Designing a nanobody against a putative quinol monooxygenase

The target is a putative quinol monooxygenase from Amycolatopsis sp.: MALTIVAKIKAKPEGVDQLVTALKAVAIPSREEAGCESYQLYLNPDDPTDLVMVETWADNDAIATHNKSPHFQALVADMTPLLAGPLDIQILKPAKDA

The starting binder is a 125-residue nanobody: QVQLVESGGGSVQAGGSLRLSCAASGSILIIQSMGWFRQAPGKEREGVAALDTSDGRTYYADSVKGRFTVSLDNAKNTVYLQMNSLKPEDTALYYCAASLYKGILDRGVKSLAYWGQGTQVTVSA

Predicted starting complex, target first:
Amino acid sequence: MALTIVAKIKAKPEGVDQLVTALKAVAIPSREEAGCESYQLYLNPDDPTDLVMVETWADNDAIATHNKSPHFQALVADMTPLLAGPLDIQILKPAKDA
Amino acid sequence: QVQLVESGGGSVQAGGSLRLSCAASGSILIIQSMGWFRQAPGKEREGVAALDTSDGRTYYADSVKGRFTVSLDNAKNTVYLQMNSLKPEDTALYYCAASLYKGILDRGVKSLAYWGQGTQVTVSA
């Protein structure tokens, strides 16, 4: 069953450009992973410090593989000093009969 | 990378108390939940207690409700498990876990967790 991740990311004001660059960069190899169905960064036009990554993965194993990947681990290291606070990440599944 | 170091295990008589600690280090801002699991010999690892780090919401297994309390010290990035009224059936290797995702006790989320090495708790009759 496909799973959706919504990752809400709050950037420090001075780190927005660098964080957006890192998030765009991670999306390219992430989309190449066999279990990745989509991987898309969203911007908030009213607040440039609000960033959202929306991802769809084939299953939990695909997410686990992604979390262990060199590109994800590099993102975590690069983005950590640019964060204004903790991430807000949810794993979601489609609502039944929707 | 997230590293978890448990401490506080030991031996105690039934009715006694222990407090477990789990210090988190590394990329801690990515952690959305932390919790405690345990595994007795010959049994599957089971969820014991957990919290979501964003809002402090806590969760407990029915077998420990009212006896165990999970809490978080954000300043020290340390989660605690206060275990009161201990019973011999609480004897197990206790593991700390942390996850990028909320709801660490859920089956799908625990498969994505970072794990500590475990600390032994032994409760004598």

The site on the target spans a helical stretch from Asn60 to Thr80, a loop carrying Leu83 and Leu87, and a hydrophobic strand surface formed by Ile5, Ile89 and Ile91. Numbering is sequential along each chain, and every replacement is in the binder. All structures and binding outcomes here come from computation, not measurement.

Problem: With isoleucine in place of Leu29, arginine in place of Gln32, isoleucine in place of Leu100 and tryptophan in place of Lys110, how does binding compare with the start?

Solution: It is predicted to be tighter. The start has no reliable binding position, but now Ile29 in CDR1 rests on the target's Leu83 and Gly85, and Ile100 in CDR3 on its Ile89. Arg32 grazes the target, and Trp110 finds no lasting contact. No single replacement can take the credit, and all four carry forward.

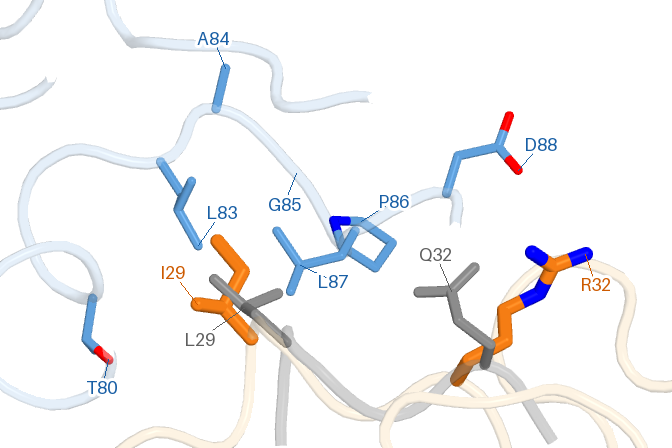
Isoleucine at 29 and arginine at 32 near target Leu83, Gly85 and Leu87, with old side chains gray, new ones orange and target residues blue. These views use one predicted model apiece and draw its polar contacts as dashes; the text counts only contacts that most of the models share.

Problem: Stronger, weaker or unchanged: where does arginine in place of Ile30, with valine in place of Ser111, belong?

Solution: A far weaker binder, in the prediction. Ile30 lay against the target's Val76 and Leu87, while Ser111 only brushed its Asn60. The variant has no settled position, plausibly because a charge suits that hydrophobic patch poorly, though either replacement could contribute.

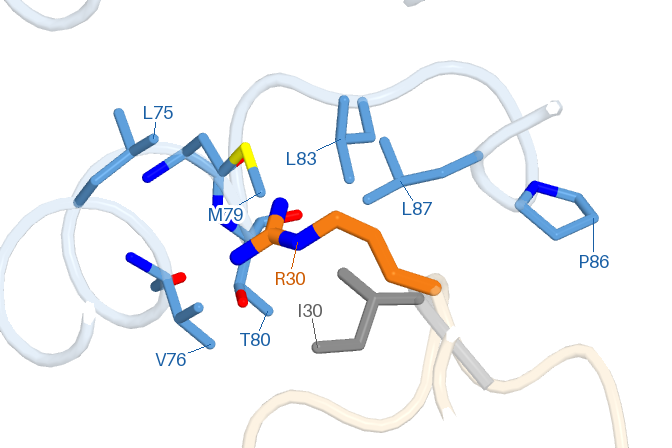
Arginine at 30, laid onto the earlier pose, near target Val76 and Leu87.

Problem: Would the binder lose grip with serine in place of Tyr101, glutamate in place of Gly108, methionine in place of Ser111 and threonine in place of Leu112?

Solution: Yes, its modelled grip would loosen greatly. Tyr101 hydrogen-bonded to the target's Asn67 and covered its Ile89 and Ile91, while Leu112 met its Ile63 and Ala64. Smaller polar side chains probably sacrifice that packing, and no convincing complex forms.

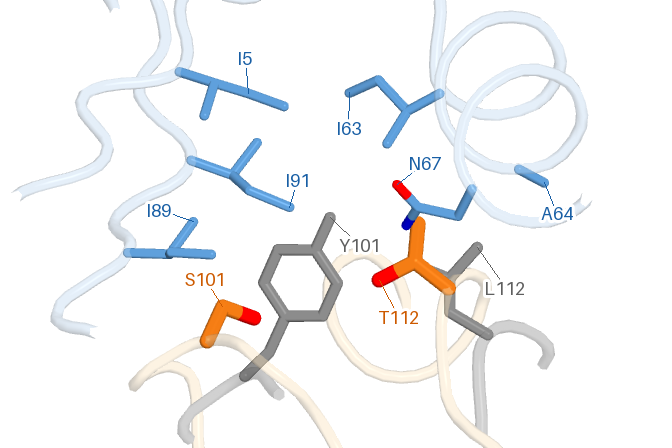
Serine at 101 and threonine at 112 near target Ile63, Ala64 and Ile89.

Problem: How does tyrosine in place of Ser27 compare with the best design so far?

Solution: It is predicted to bind more weakly. Ser27 hydrogen-bonded to the target's Thr80. Tyrosine holds its hydroxyl much farther out, perhaps too far for that bond, and the binder's placement becomes uncertain.

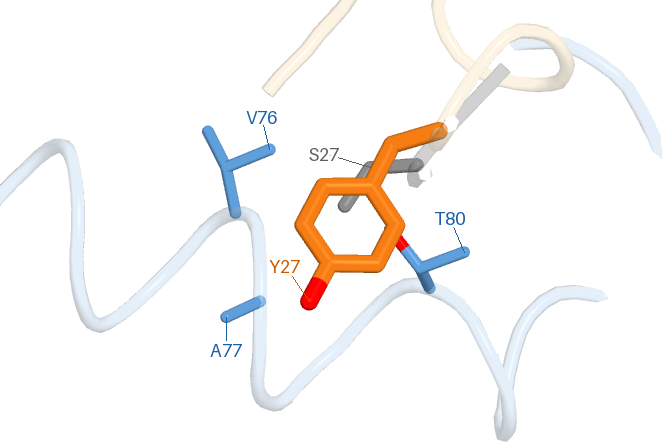
Tyrosine at 27 near target Val76, Ala77 and Thr80.

Problem: Does aspartate in place of Tyr101 count as stronger, weaker or no change?

Solution: Far weaker, as computed, with no dependable pose. A short, charged side chain is costly to bury and likely a poor substitute for a ring against the target's isoleucines.

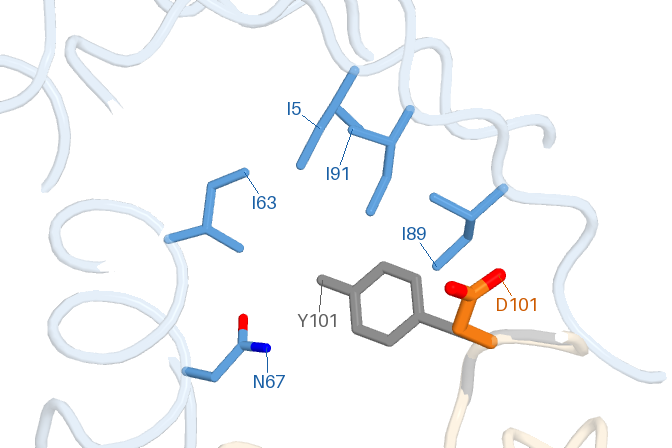
Aspartate at 101, laid onto the earlier pose, near target Ile89 and Ile91.

Problem: Would glutamate in place of Ile30, with isoleucine in place of Tyr101, cost the binder its grip?

Solution: Yes, its predicted grip would loosen sharply, leaving no clear arrangement. Glutamate brings charge to the target's Val76 and Leu87, while isoleucine lacks tyrosine's reach and flat face. This trial cannot separate the two effects.

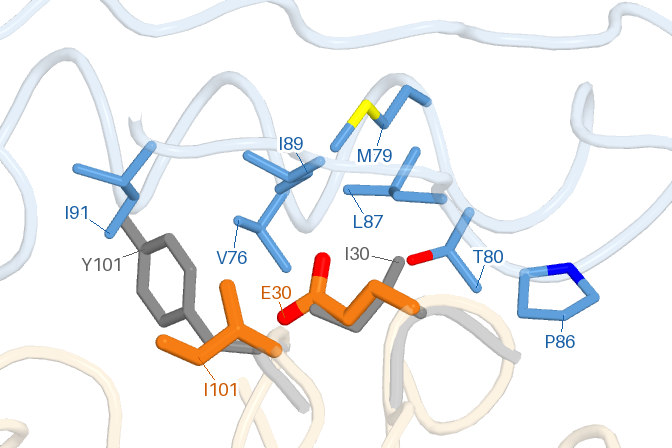
Isoleucine at 101 and glutamate at 30, laid onto the earlier pose, near target Val76, Leu87 and Ile89.

Problem: How does the binder fare with glutamine in place of Ser27?

Solution: It is expected to bind more weakly, and its pose is unresolved. Glutamine can form hydrogen bonds, but may be too long to reproduce serine's bond to the target's Thr80.

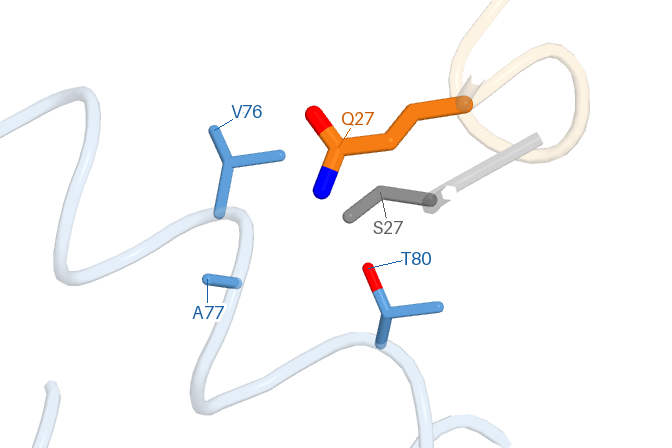
Glutamine at 27 near target Val76, Ala77 and Thr80.

Problem: Which bin fits alanine in place of Tyr101: stronger, weaker or no change?

Solution: Weaker, by prediction. Alanine removes the ring without adding charge, and the binder still fails to settle, suggesting that the lost contacts matter in themselves.

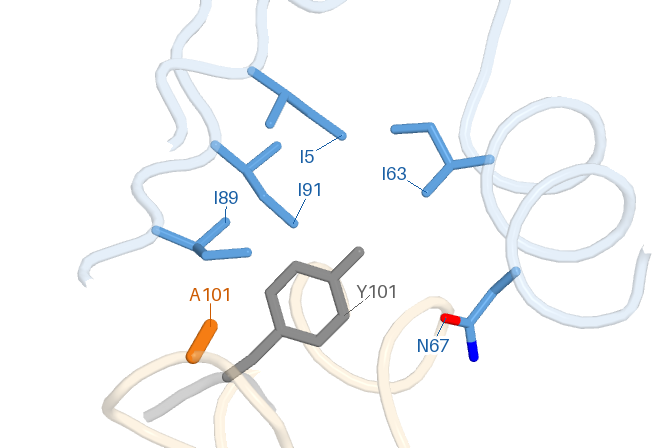
Alanine at 101 near target Asn67, Ile89 and Ile91.

Problem: With arginine in place of Tyr101 and glycine in place of Tyr114, would the grip slip?

Solution: Yes, the computed grip would loosen greatly, with no trustworthy pose. Arginine probably suits the target's isoleucines poorly. Tyr114 has no consistent target contact at this stage, though glycine could make CDR3 floppier.

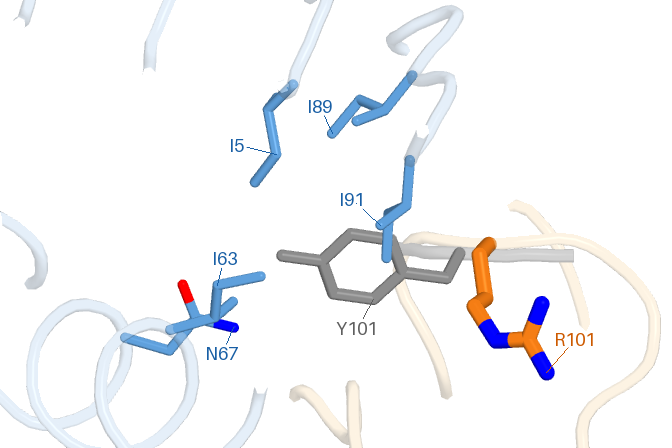
Arginine at 101, laid onto the earlier pose, near target Ile63, Ile89 and Ile91.

Problem: How does binding respond to tryptophan in place of Tyr101 and threonine in place of Ser111?

Solution: It is predicted to be far weaker, with no well-defined complex. The larger ring may not fit between the target's Asn67 and its strand isoleucines, but threonine could share the blame.

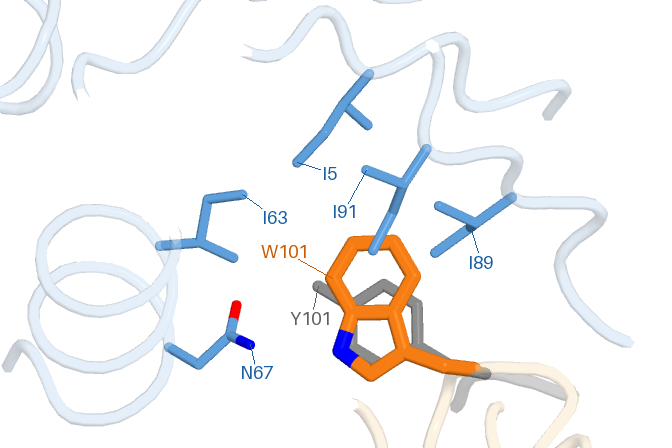
Tryptophan at 101 near target Asn67, Ile89 and Ile91.

Problem: Is valine in place of Leu112 stronger, weaker or no change?

Solution: A far stronger binder in the model, and now the best design so far. Leucine pressed on the target's Ile63 and Ala64, whereas valine merely skims its Lys68. The gains lie elsewhere: binder Tyr101 reaches target Ile63, binder Ile100 meets target Phe72, and binder Arg32 hydrogen-bonds to the backbone of target Leu87. The shorter side chain may let its neighbours sit closer.

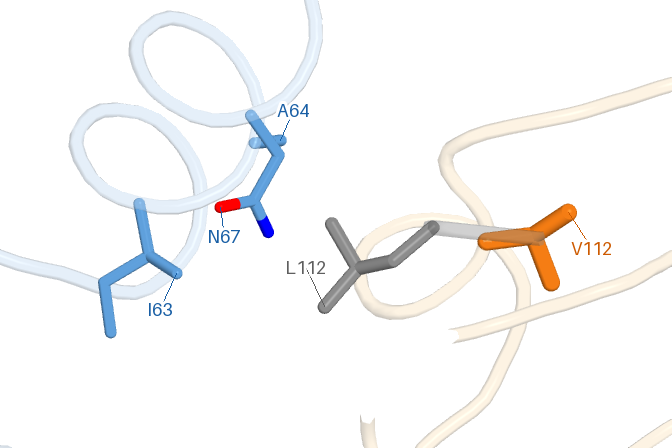
Valine at 112 near target Ile63, Ala64 and Asn67.

Problem: Would alanine in place of Ser27 loosen this design's grip?

Solution: Yes, the prediction is a looser grip. Alanine still touches the target's Thr80 but loses the hydrogen bond, and a bond from binder Tyr114 to target Gln73 also disappears. Serine's hydroxyl seems to matter as well as its size.

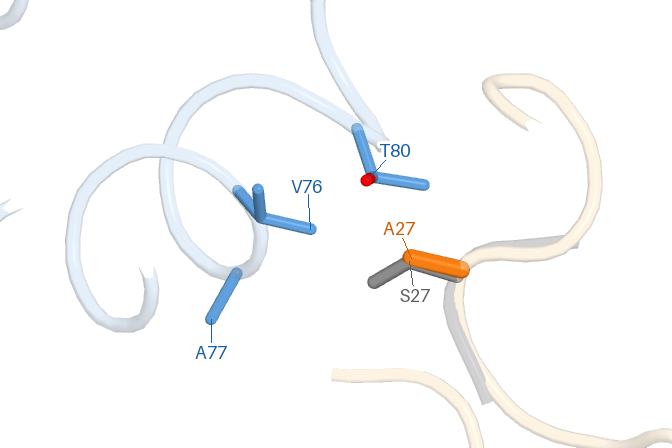
Alanine at 27 near target Val76, Ala77 and Thr80.

Problem: How does phenylalanine in place of Tyr101, with serine in place of Ala113, compare with the best design so far?

Solution: It is predicted to bind more tightly, and both replacements stay. The ring keeps its contacts with the target's Ile5, Ile63, Asn67, Ile89 and Ile91, so the lost hydrogen bond to Asn67 appears dispensable. Ala113 grazed that asparagine, Ser113 has no stable contact, and binder Arg32 loses its backbone bond. These contacts do not explain the gain.

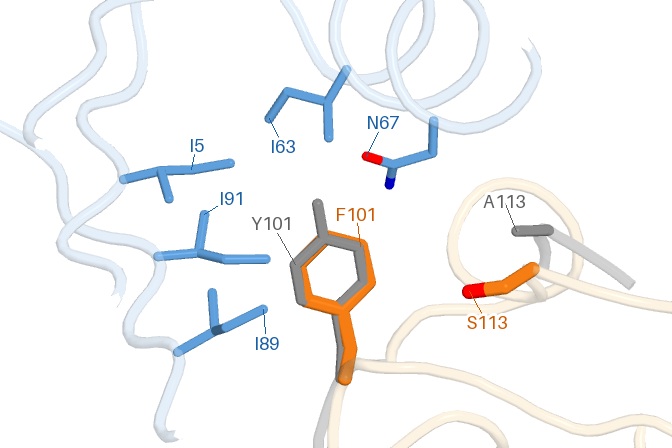
Phenylalanine at 101 and serine at 113 near target Ile63, Asn67 and Ile89.

Problem: Stronger, weaker or unchanged: where does aspartate in place of Val112 fall?

Solution: Far weaker, as modelled, and no longer reliably placed. Valine lightly touched the target's Lys68, so a salt bridge might seem possible, but stripping water from aspartate may cost more than it returns.

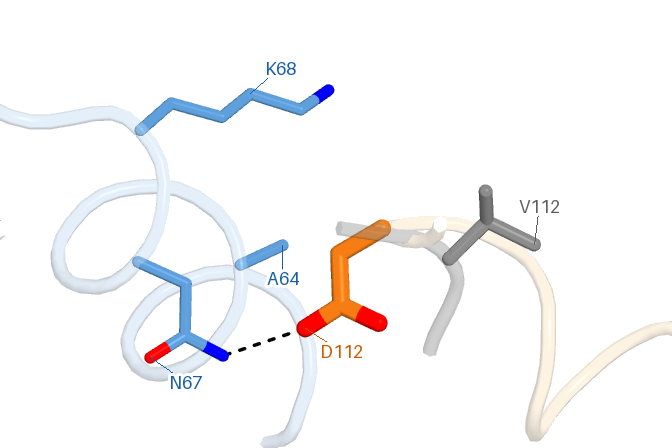
Aspartate at 112 near target Ala64, Asn67 and Lys68.

Problem: Would grip suffer with glycine in place of both Ser27 and Phe101, serine in place of Ile30 and isoleucine in place of Tyr114?

Solution: Yes, it is expected to loosen drastically, with no credible pose. The replacements remove two hydrophobic anchors and the side chains that bonded to the target's Thr80 and Gln73, so the loss is probably shared.

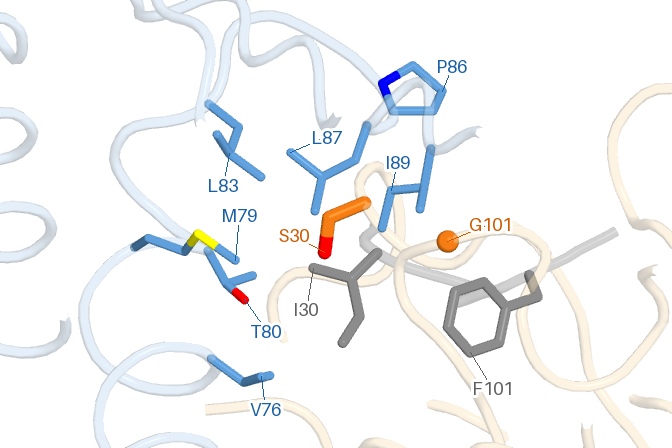
Glycine at 101 and serine at 30 near target Val76, Leu87 and Ile89.

Problem: How does the binder do with leucine in place of Ile100?

Solution: It is predicted to bind about as well, and isoleucine stays. Both side chains lie against the target's Phe72 and Ile89, which seem to accept either shape.

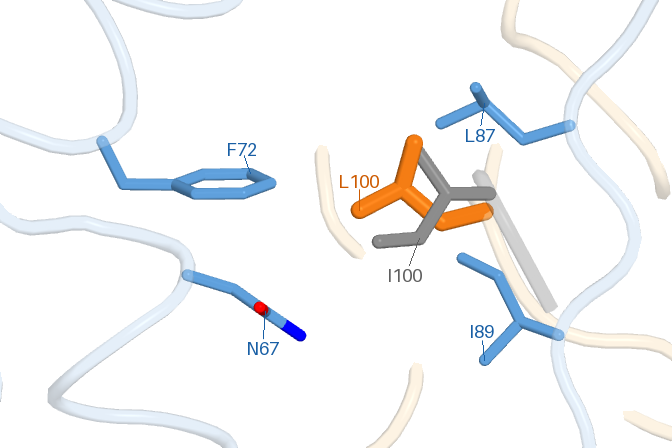
Leucine at 100 near target Phe72 and Ile89.

The best design overall, predicted to bind far more tightly than the start, carries Ile29, Arg32, Ile100, Phe101, Trp110, Val112 and Ser113: QVQLVESGGGSVQAGGSLRLSCAASGSIIIIRSMGWFRQAPGKEREGVAALDTSDGRTYYADSVKGRFTVSLDNAKNTVYLQMNSLKPEDTALYYCAASIFKGILDRGVWSVSYWGQGTQVTVSA

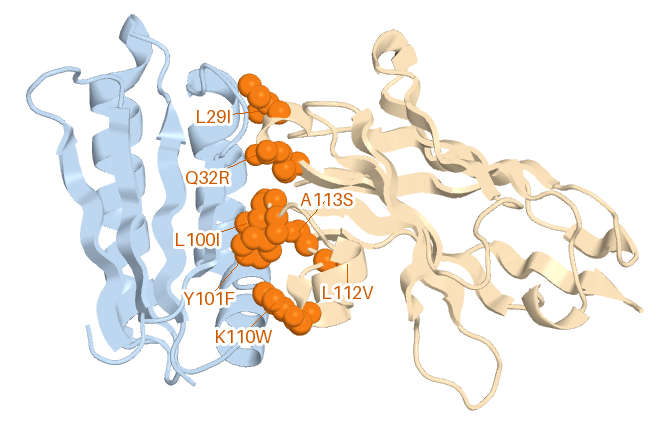
The final complex, with the target pale blue, the binder pale orange and side chains that differ from the start as orange spheres.

The predictions favor a hydrophobic centre in this confidently modelled interface. In CDR3, that means a phenyl ring at 101 against the target's isoleucine cluster, isoleucine or leucine at 100, and a compact valine at 112. Binder Trp110 now lies on the target's Asn60, Ile63 and Ile91, and binder Arg107 also meets that Ile91, though neither is tested alone. In CDR1, isoleucines at 29 and 30 cover the target's loop and its Val76.

Around that centre, the predictions favor hydrogen bonds: from binder Ser27 to target Thr80, and from binder Tyr114 and the backbone of binder Gln1 to target Gln73. In the binder, they argue against lengthening Ser27 or removing its hydroxyl, losing the ring at 101, and placing aspartate at 101 or 112. Polar residues at 30 and tryptophan at 101 also look unfavorable, though they appear only alongside other replacements.